The target is a DUF1801 domain-containing protein from Enterococcus.

Target sequence: MLKTDIQTFYPTYSALEKQKLTELQKLIHKIAEESQIEIVESTKWGQLSFATPNGTPLRIDRFSDTRIALFVHCQTHLIEDWRSLFSDTLNFSKNRAILFELDEPIPEEPLKICIDQAFNYHSKEKKG

Starting binder sequence: QRRRRWREYEEQRDRMFDAFEEFDAFEEEARRGGASPEEEALFERMEQQMDREFRQFKAAYDQQ

In silico complex, binder last:
């Protein structure tokens, strides 16, 4: 059982929104486990947030009436990098979000790359 | 009108997140410098305020 229950954290969201957010939450944890990275869940700005020791935070939430999103800080260059790599398979908003339609599957393979990069965002600063 | 309402929601959310990210960066820098207990309490209050602001913003749009 994950630490945060989406049903309780976003109680007014639709069943489909809750289901999709739960799928994304589970994928984030699966990727962290595969990479042997610890996650701390918390509330950040009213959204479910995932912090890692050497990364930049991820947040998941409703984006609009038909979409949810994975948010990153807009001050990072992550969305710009991901748009360059995955313009055909992922959708983005400005410099801050990957978007997911409620009625489409979450594309796990490109997302694993994106999430691993967020988890290691500050790791490249340790070059000796 | 519904599409216009959701575009306005998205735009206002982005403005709020811009401000939140600036505060978050300020808090991180202060903590690296060794924040005092008074500074830590202030940061906690600021975080709680940002949580309330965004939750209230979302709630206002749920009922319109």
């Amino acid at each position: 059982m994950l630490k945060t229950d989406i049903q309780t954290f976003y109680p007014t969201y639709s069943a489909l929104e809750k289901q999709k957010l739960t799928e994304l939450q589970k994928l984030i944890h699966k990727i962290a486990e595969e990479s042997q990275i610890e996650i701390v869940e918390s509330t950040k700005w009213g959204q479910l947030s995932f912090a890692t020791p050497n990364g930049t935070p991820l947040r998941i939430d409703r984006f609009s009436d038909t979409r949810i999103a994975l948010f990153v800080h807009c001050q990072t260059h992550l969305i710009e990098d991901w748009r360059s790599l995955f313009s055909d398979t992922l959708n983005f908003s400005k410099n801050r979000a990957i978007l997911f339609e409620l009625d489409e599957p979450i594309p796990e393979e490109p997302l694993k790359i994106c999430i691993d990069q967020a988890f290691n965002y500050h790791s490249k600063e340790k070059k000796g | 009108q519904r599409r216009r309402r959701w575009r306005e929601y998205e735009e206002q959310r982005d403005r709020m997140f811009d401000a939140f990210e600036e505060f978050d960066a300020f808090e991180e820098e202060a903590r690296r410098g060794g924040a005092s207990p008074e500074e830590e309490a202030l940061f906690e209050r600021m975080e709680q305020q940002m949580d309330r602001e965004f939750r209230q913003f979302k709630a206002a749009y749920d009922q319109q």

Nothing here is measured: every structure and every effect on binding is a model's prediction.

## Trial 1: Binder positions 10 and 17

Is changing glutamate 10 to arginine and phenylalanine 17 to leucine, both in the binder's first helix, a downgrade from the starting design?

Prediction: No, an upgrade. Arg10 rests against the target's Phe63, as glutamate did. Leu17 keeps the old ring's contacts with target Phe71 and Arg96 but trades Gln47 for Trp45. Binder Glu21 gains a salt bridge to target Arg59, while binder Asp51 loses touch with Trp45. The smaller leucine may let the helix settle better, though neither replacement is tested alone. Both enter the template, the best design so far, on which each trial builds.

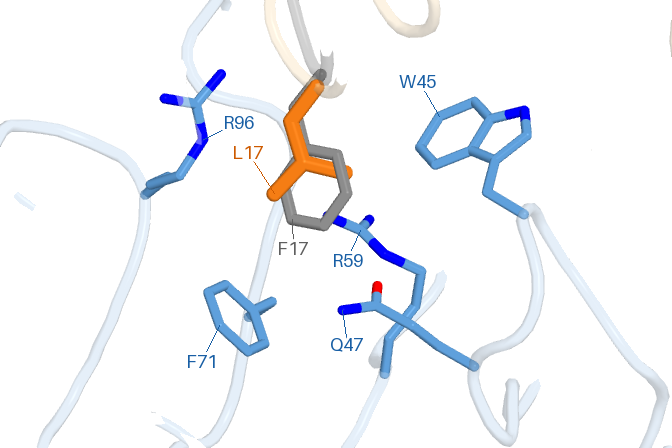
Phenylalanine 17 (gray) to leucine (orange), with target Trp45, Gln47, Arg59, Phe71 and Arg96 in blue. In every panel, a dashed line is a polar contact in that particular model; the description keeps to bonds found in a majority of the models.

## Trial 2: Binder position 24

Does changing aspartate 24 to methionine make the design bind less well than the template?

Prediction: Yes, far less well. Asp24, in the first helix, forms a salt bridge with target Lys44 and lies against Trp45 and His73. Methionine finds no lasting contact, and the binder sits differently. The negative charge probably helps hold the helix in place, and Asp24 stays.

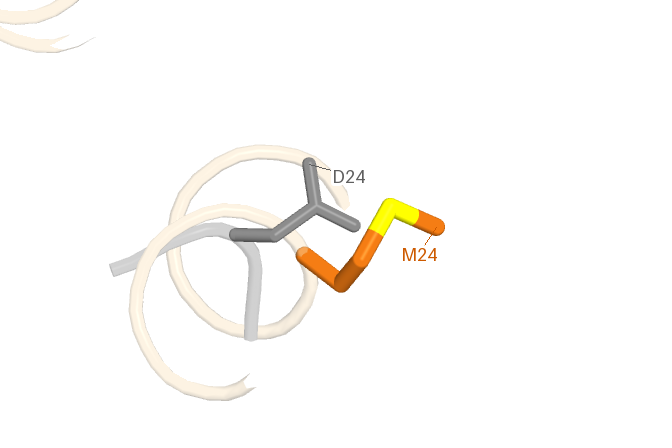
Aspartate 24 to methionine, with the old binder overlaid on the new pose and no target residue near enough to draw.

## Trial 3: Binder positions 14 and 21

What should changing aspartate 14 to asparagine and glutamate 21 to methionine do to binding strength?

Prediction: Probably weaken it greatly. In the template, Asp14 pairs with target Lys94 and Arg96, and Glu21 with Arg59 and Arg96. With these acids gone, the binder cannot be placed reliably. Leaving that positive patch short of partners is a likely cause, but the blame cannot be divided. Neither replacement is kept.

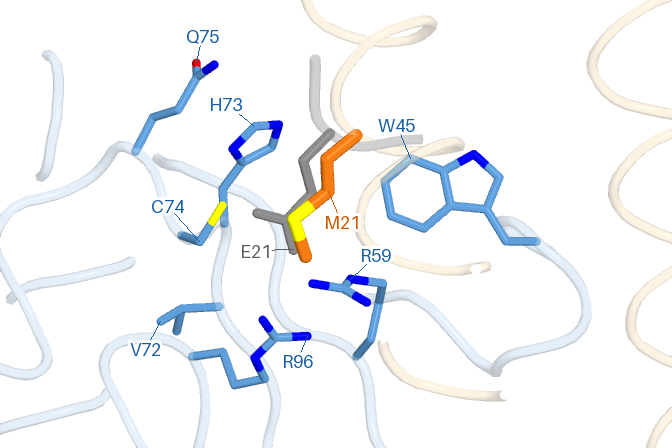
Glutamate 21 to methionine, with target residues including Trp45, Arg59, His73, Cys74 and Arg96.

## Trial 4: Binder position 51

Should aspartate 51 to isoleucine, in the second helix, count as a step down from the template?

Prediction: Yes, a large one. Asp51 hydrogen-bonds to the backbone of target Gly46, which a hydrocarbon side chain cannot do. Ile51 has no stable partner and the binder shifts, suggesting that this small polar anchor helps position it. The template keeps Asp51.

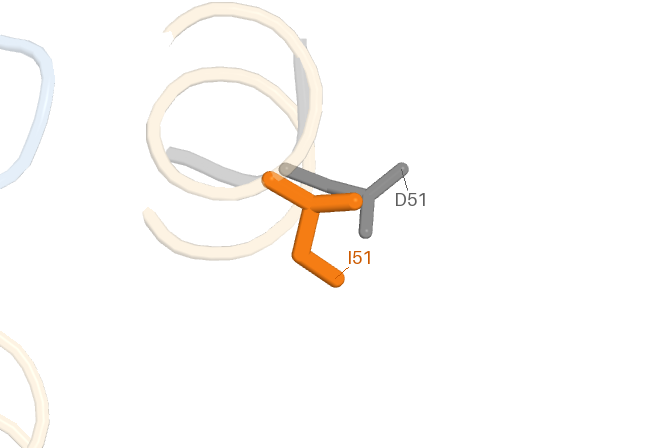
Aspartate 51 to isoleucine, with the old binder overlaid on the new pose and the target too distant to draw.

## Trial 5: Binder position 13

Does the variant with arginine 13 changed to glutamate hold the target less tightly?

Prediction: Yes, much less tightly. Arg13 reaches from the first helix to hydrogen-bond with the backbone of target Arg62 and Phe63, and leans on Phe63 and Phe71. Glutamate loses all of this and puts a negative charge near target Asp61, which probably repels it. Binder Arg10 picks up a bond to the Phe63 backbone, apparently too little to compensate. Arg13 remains.

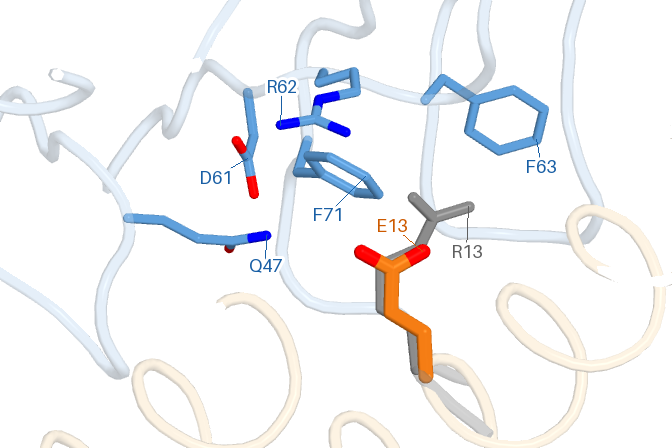
Arginine 13 to glutamate, with target Gln47, Asp61, Arg62, Phe63 and Phe71.

## Trial 6: Binder position 17

How would you expect leucine 17 to aspartate to affect binding, if at all?

Prediction: It probably weakens it sharply. Leucine nestles among target Trp45, Phe71 and Arg96. Aspartate instead makes a hydrogen bond to Trp45 and a salt bridge to Arg59, while binder Arg13 and Lys58 lose bonds to the target backbone at Phe63 and Gly46. The new polar contacts likely cannot repay the lost packing and the cost of stripping water from a charge. Leucine stays.

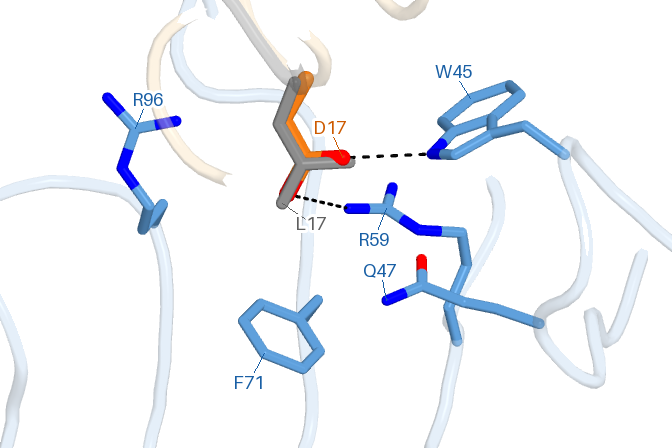
Leucine 17 to aspartate, with target Trp45, Gln47, Arg59, Phe71 and Arg96.

## Trial 7: Binder position 47

Is glutamate 47 to lysine a downgrade from the template?

Prediction: Yes, a downgrade. Glu47, in the second helix, forms a salt bridge with target Lys44 and a hydrogen bond with Trp45. Lysine holds neither, and the binder takes up another position, plausibly because attraction to Lys44 has become repulsion. The replacement is dropped.

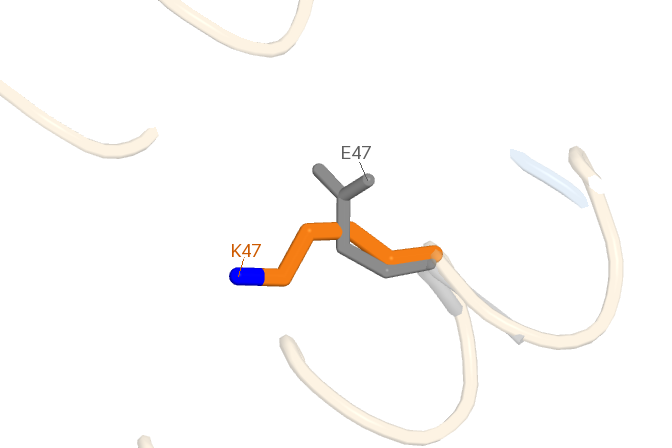
Glutamate 47 to lysine, with the old binder overlaid on the new pose and no target residue within drawing range.

## Trial 8: Binder position 21

Does changing glutamate 21 to glutamine loosen the binder's grip?

Prediction: Yes, greatly. Glutamine still fits against target Trp45, His73 and Cys74 and keeps the hydrogen bond to the Cys74 backbone, but the salt bridges to Arg59 and Arg96 vanish. With the shape so similar, charge looks like the deciding feature. Further along, binder Arg32 gains a hydrogen bond to target His122, while binder Arg31 comes near the like-charged target Lys44. Glu21 is retained.

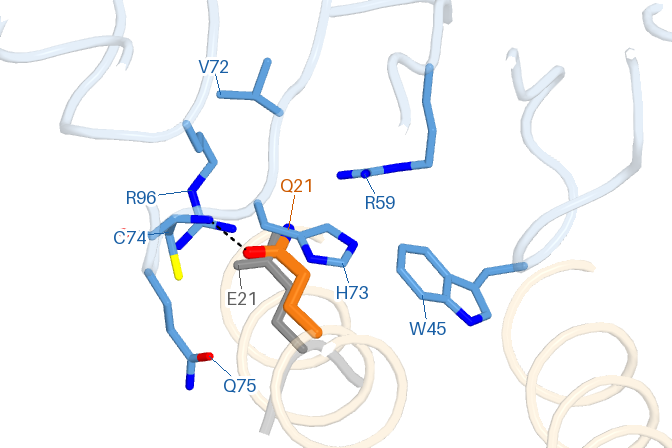
Glutamate 21 to glutamine, with target residues including Trp45, Arg59, His73, Cys74 and Arg96.

## Trial 9: Binder position 28

What, if anything, should glutamate 28 to glutamine do to binding?

Prediction: Probably strengthen it. Glu28, late in the first helix, only grazes target His122, and glutamine makes no consistent contact. Binder Leu17 also slips away from target Trp45, so the contacts do not explain the gain. Gln28 joins the template.

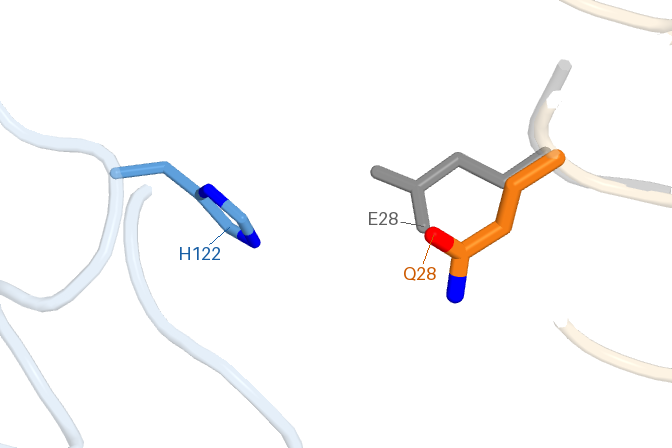
Glutamate 28 to glutamine, with target His122.

## Trial 10: Binder position 58

Should lysine 58 to arginine be considered a step backward?

Prediction: No, essentially a lateral move. Lys58, in the second helix, hydrogen-bonds to target Tyr13 and the Gly46 backbone and pairs with Asp61. Arginine keeps the backbone bond but exchanges the others for packing against target Tyr10 and Tyr13, a trade that seems to balance. Binder Asp24 also loses a hydrogen bond to target His73. The template keeps lysine.

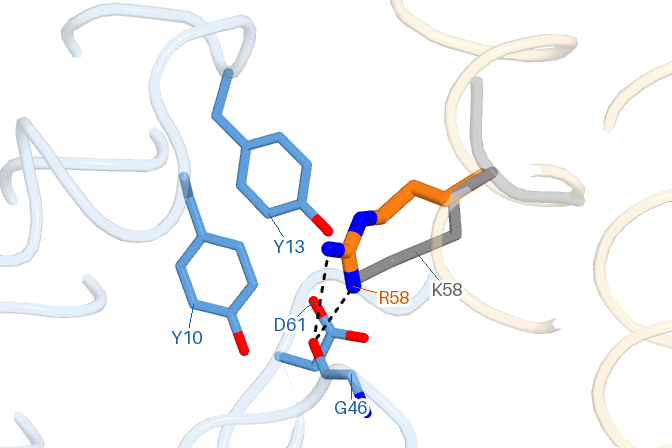
Lysine 58 to arginine, with target Tyr10, Tyr13, Gly46 and Asp61.

## Trial 11: Binder position 17

Does the design bind less well after changing leucine 17 to isoleucine?

Prediction: Yes, far less well. Leucine sits against target Phe71 and Arg96, whereas isoleucine merely brushes these, Gln47 and Arg59. Binder Glu21 also loses its salt bridge to Arg96 and its packing against target Cys74. Isoleucine is the same size but branches nearer the backbone, so this site appears to select for shape as well as greasiness. Leu17 stays.

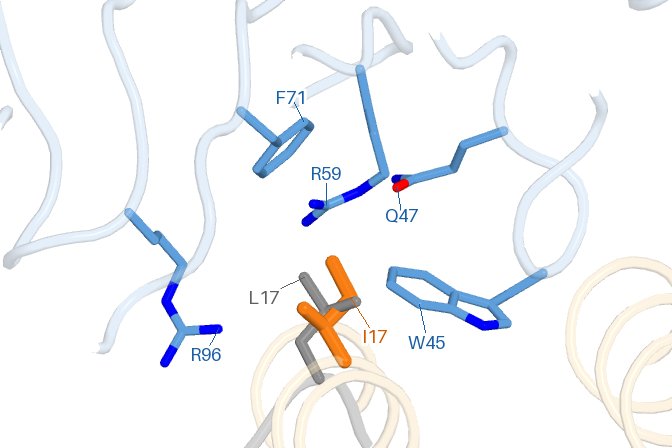
Leucine 17 to isoleucine, with target Trp45, Gln47, Arg59, Phe71 and Arg96.

## Trial 12: Binder position 9

What effect on binding would you expect from tyrosine 9 to phenylalanine?

Prediction: Probably a large loss. Tyr9, in the first helix, only skims target Arg62 and Phe63, and without its hydroxyl the ring has no lasting contact. Binder Arg13 loses its hydrogen bond to the Arg62 backbone, and binder Asp24 its bond to target His73. Tyrosine may help indirectly, but the contacts do not fully explain so large a drop. Tyr9 is kept.

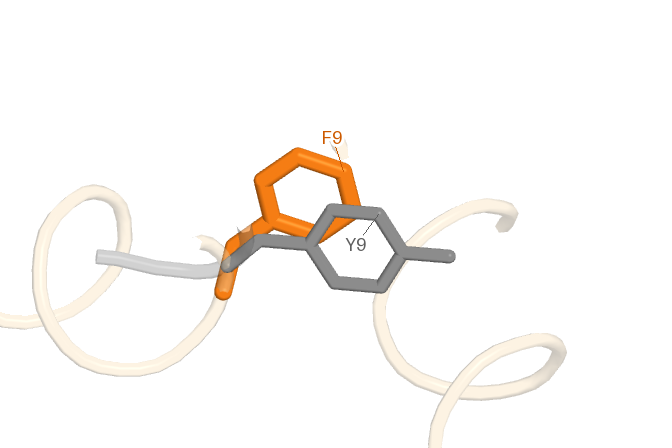
Tyrosine 9 to phenylalanine, with the old binder overlaid on the new pose and no target residue close enough to show.

## Trial 13: Binder positions 24 and 54

Is combining aspartate 24 to methionine with phenylalanine 54 to methionine a downgrade?

Prediction: Yes, a severe one. In the template, Asp24 pairs with target Lys44, and Phe54, in the second helix, covers target Trp45, Gly46 and Gln47. The variant has no dependable placement. Since Met24 alone fares badly in trial 2, it could account for this result, which says little about Met54. The template is unchanged.

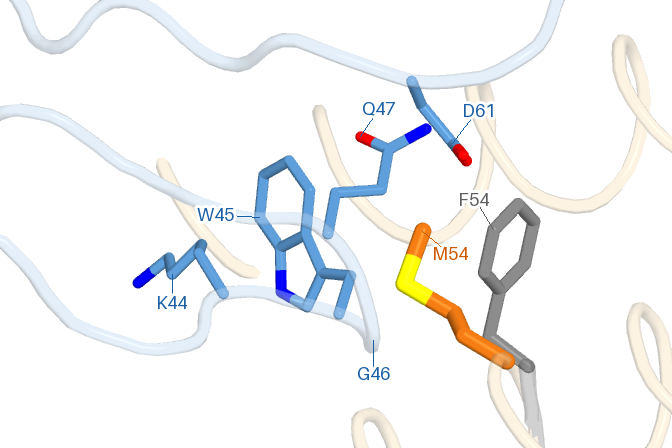
Phenylalanine 54 to methionine, with the variant overlaid on the earlier pose beside target Lys44, Trp45, Gly46, Gln47 and Asp61.

## Trial 14: Binder positions 24 and 30

Does pairing aspartate 24 to methionine with alanine 30 to valine give a weaker binder?

Prediction: Yes, much weaker. Ala30, in the first helix, has no regular contact with the target, and the variant again cannot be placed with certainty. Valine is not tested alone, but every Met24 variant gives up the charge facing target Lys44, making that the likelier cause. Both replacements are discarded.

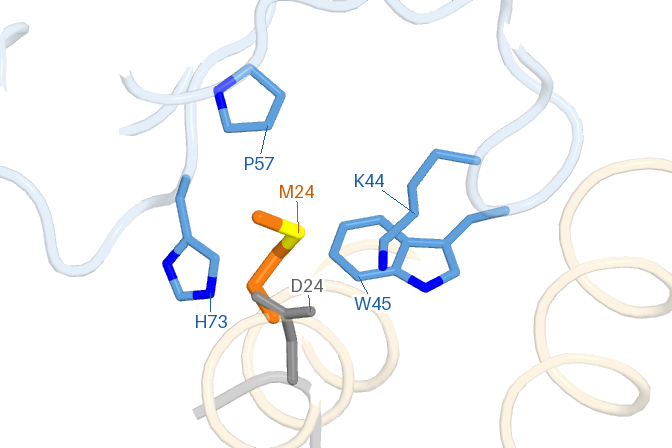
Aspartate 24 to methionine, with the variant overlaid on the earlier pose beside target Lys44, Trp45, Pro57 and His73.

## Trial 15: Binder positions 47 and 54

What should glutamate 47 to glutamine, together with phenylalanine 54 to tyrosine, do to binding?

Prediction: Probably weaken it a great deal. Gln47 still bonds to target Trp45, but the salt bridge to Lys44 becomes a hydrogen bond. Tyr54 preserves the ring's packing and adds hydrogen bonds to target Gln47 and Asp61, while binder Asp24 loses its bond to target His73. The missing charge, the cost of burying a hydroxyl, or both may outweigh the new bonds. Neither replacement goes forward.

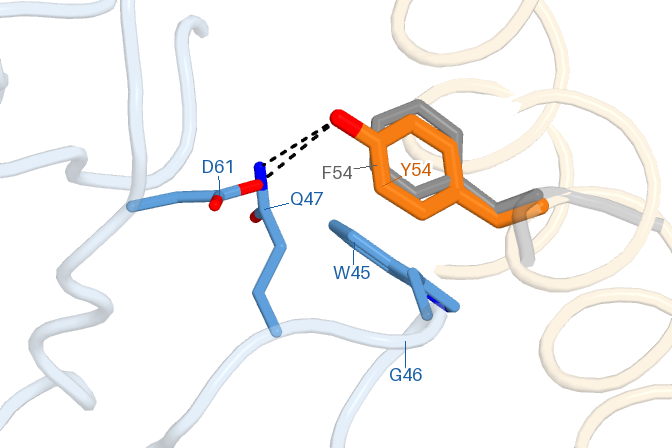
Phenylalanine 54 to tyrosine, with target Trp45, Gly46, Gln47 and Asp61.

## Trial 16: Binder positions 13 and 21

Do arginine 13 to phenylalanine and glutamate 21 to isoleucine add up to a downgrade?

Prediction: Yes, a large downgrade. The binder moves, leaving Phe13 without a stable partner and Ile21 against target Gln75. Gone are Arg13's bonds to the target backbone and Glu21's salt bridges to target Arg59 and Arg96, which hydrophobic side chains cannot supply. Trials 5 and 8 suggest either loss could be costly. The template stands.

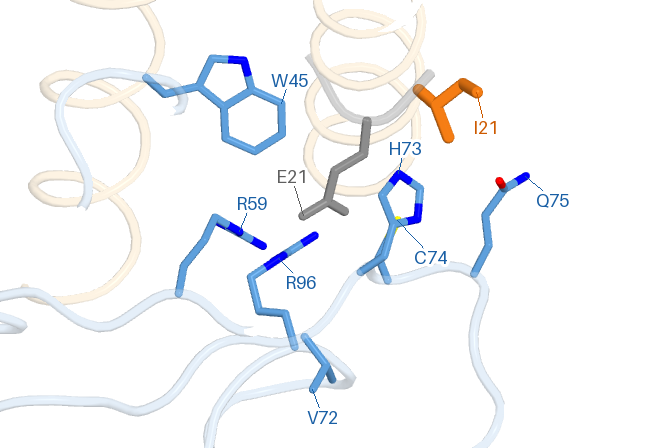
Glutamate 21 to isoleucine, with target residues including Trp45, Arg59, His73, Gln75 and Arg96.

## Trial 17: Binder positions 6 and 54

Does changing tryptophan 6 to serine and phenylalanine 54 to methionine make the design bind less well?

Prediction: No, it binds better. Trp6, early in the first helix, lies across target Arg62, Ser64 and Asp65, while serine just reaches Asp65. Met54 keeps target Trp45 and Gly46 but lets go of Gln47. Binder Leu17 regains Trp45, and binder Asp51 now touches and hydrogen-bonds to target Thr43. On the other side of the ledger, binder Arg13 leaves target Phe71 and binder Asp24 loses its bond to target His73.

Shedding bulky rings may let the helices seat better, though neither replacement can take the credit alone. Both are kept.

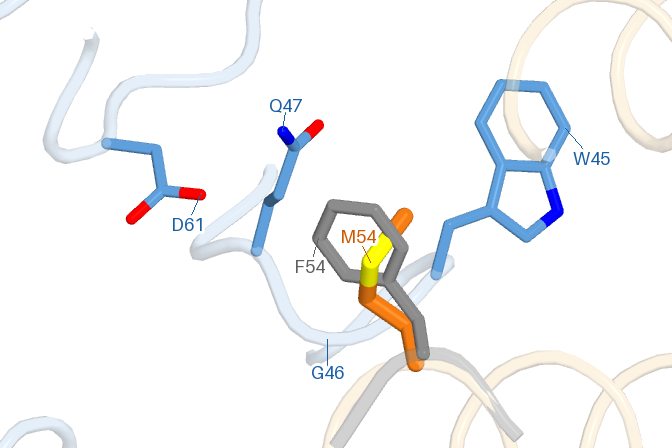
Phenylalanine 54 to methionine, with target Trp45, Gly46, Gln47 and Asp61.

## The resulting design

The best design comes from trial 17 and is predicted to be far better than the start. It carries Ser6, Arg10, Leu17, Gln28 and Met54.

Final binder sequence: QRRRRSREYREQRDRMLDAFEEFDAFEQEARRGGASPEEEALFERMEQQMDREMRQFKAAYDQQ

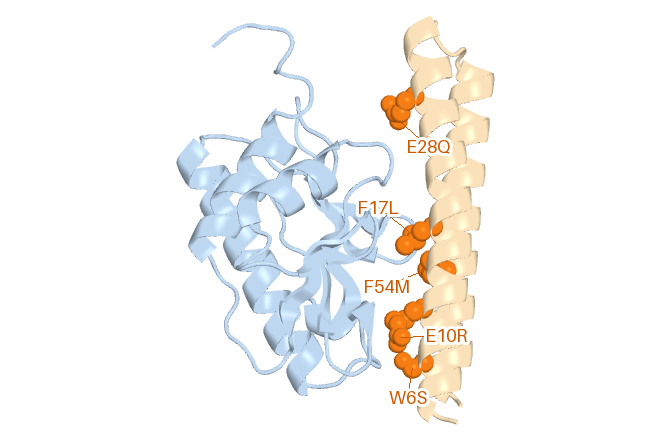
The final complex, with the target pale blue, the binder pale orange and the side chains that differ from the start as orange spheres.

## What this target wants

The predictions favor acidic binder residues facing the target's positive charges: Asp14, Asp18 and Glu21 toward the patch of Arg59, Lys94 and Arg96, and Asp24 and Glu47 toward Lys44. Single replacements support this at positions 21, 24 and 47, whereas Asp14 is tested only in a pair and Asp18 not at all. They also favor side chains that hydrogen-bond to the target's backbone: binder Arg13, Asp51, and lysine or arginine at 58.

Around target Trp45, the preferred surface is hydrophobic, built from binder Leu17, Met54 and the untested Phe20 and Met50. Position 17 appears particular about leucine's shape, and Tyr9 is worth keeping despite its faint contact. The binder can do without a large ring at 6 or a charge at 28.

The predictions argue against neutralizing or reversing the interface acids, putting an acid at 13 near target Asp61, placing aspartate or isoleucine at 17, and swapping polar anchors for greasy side chains.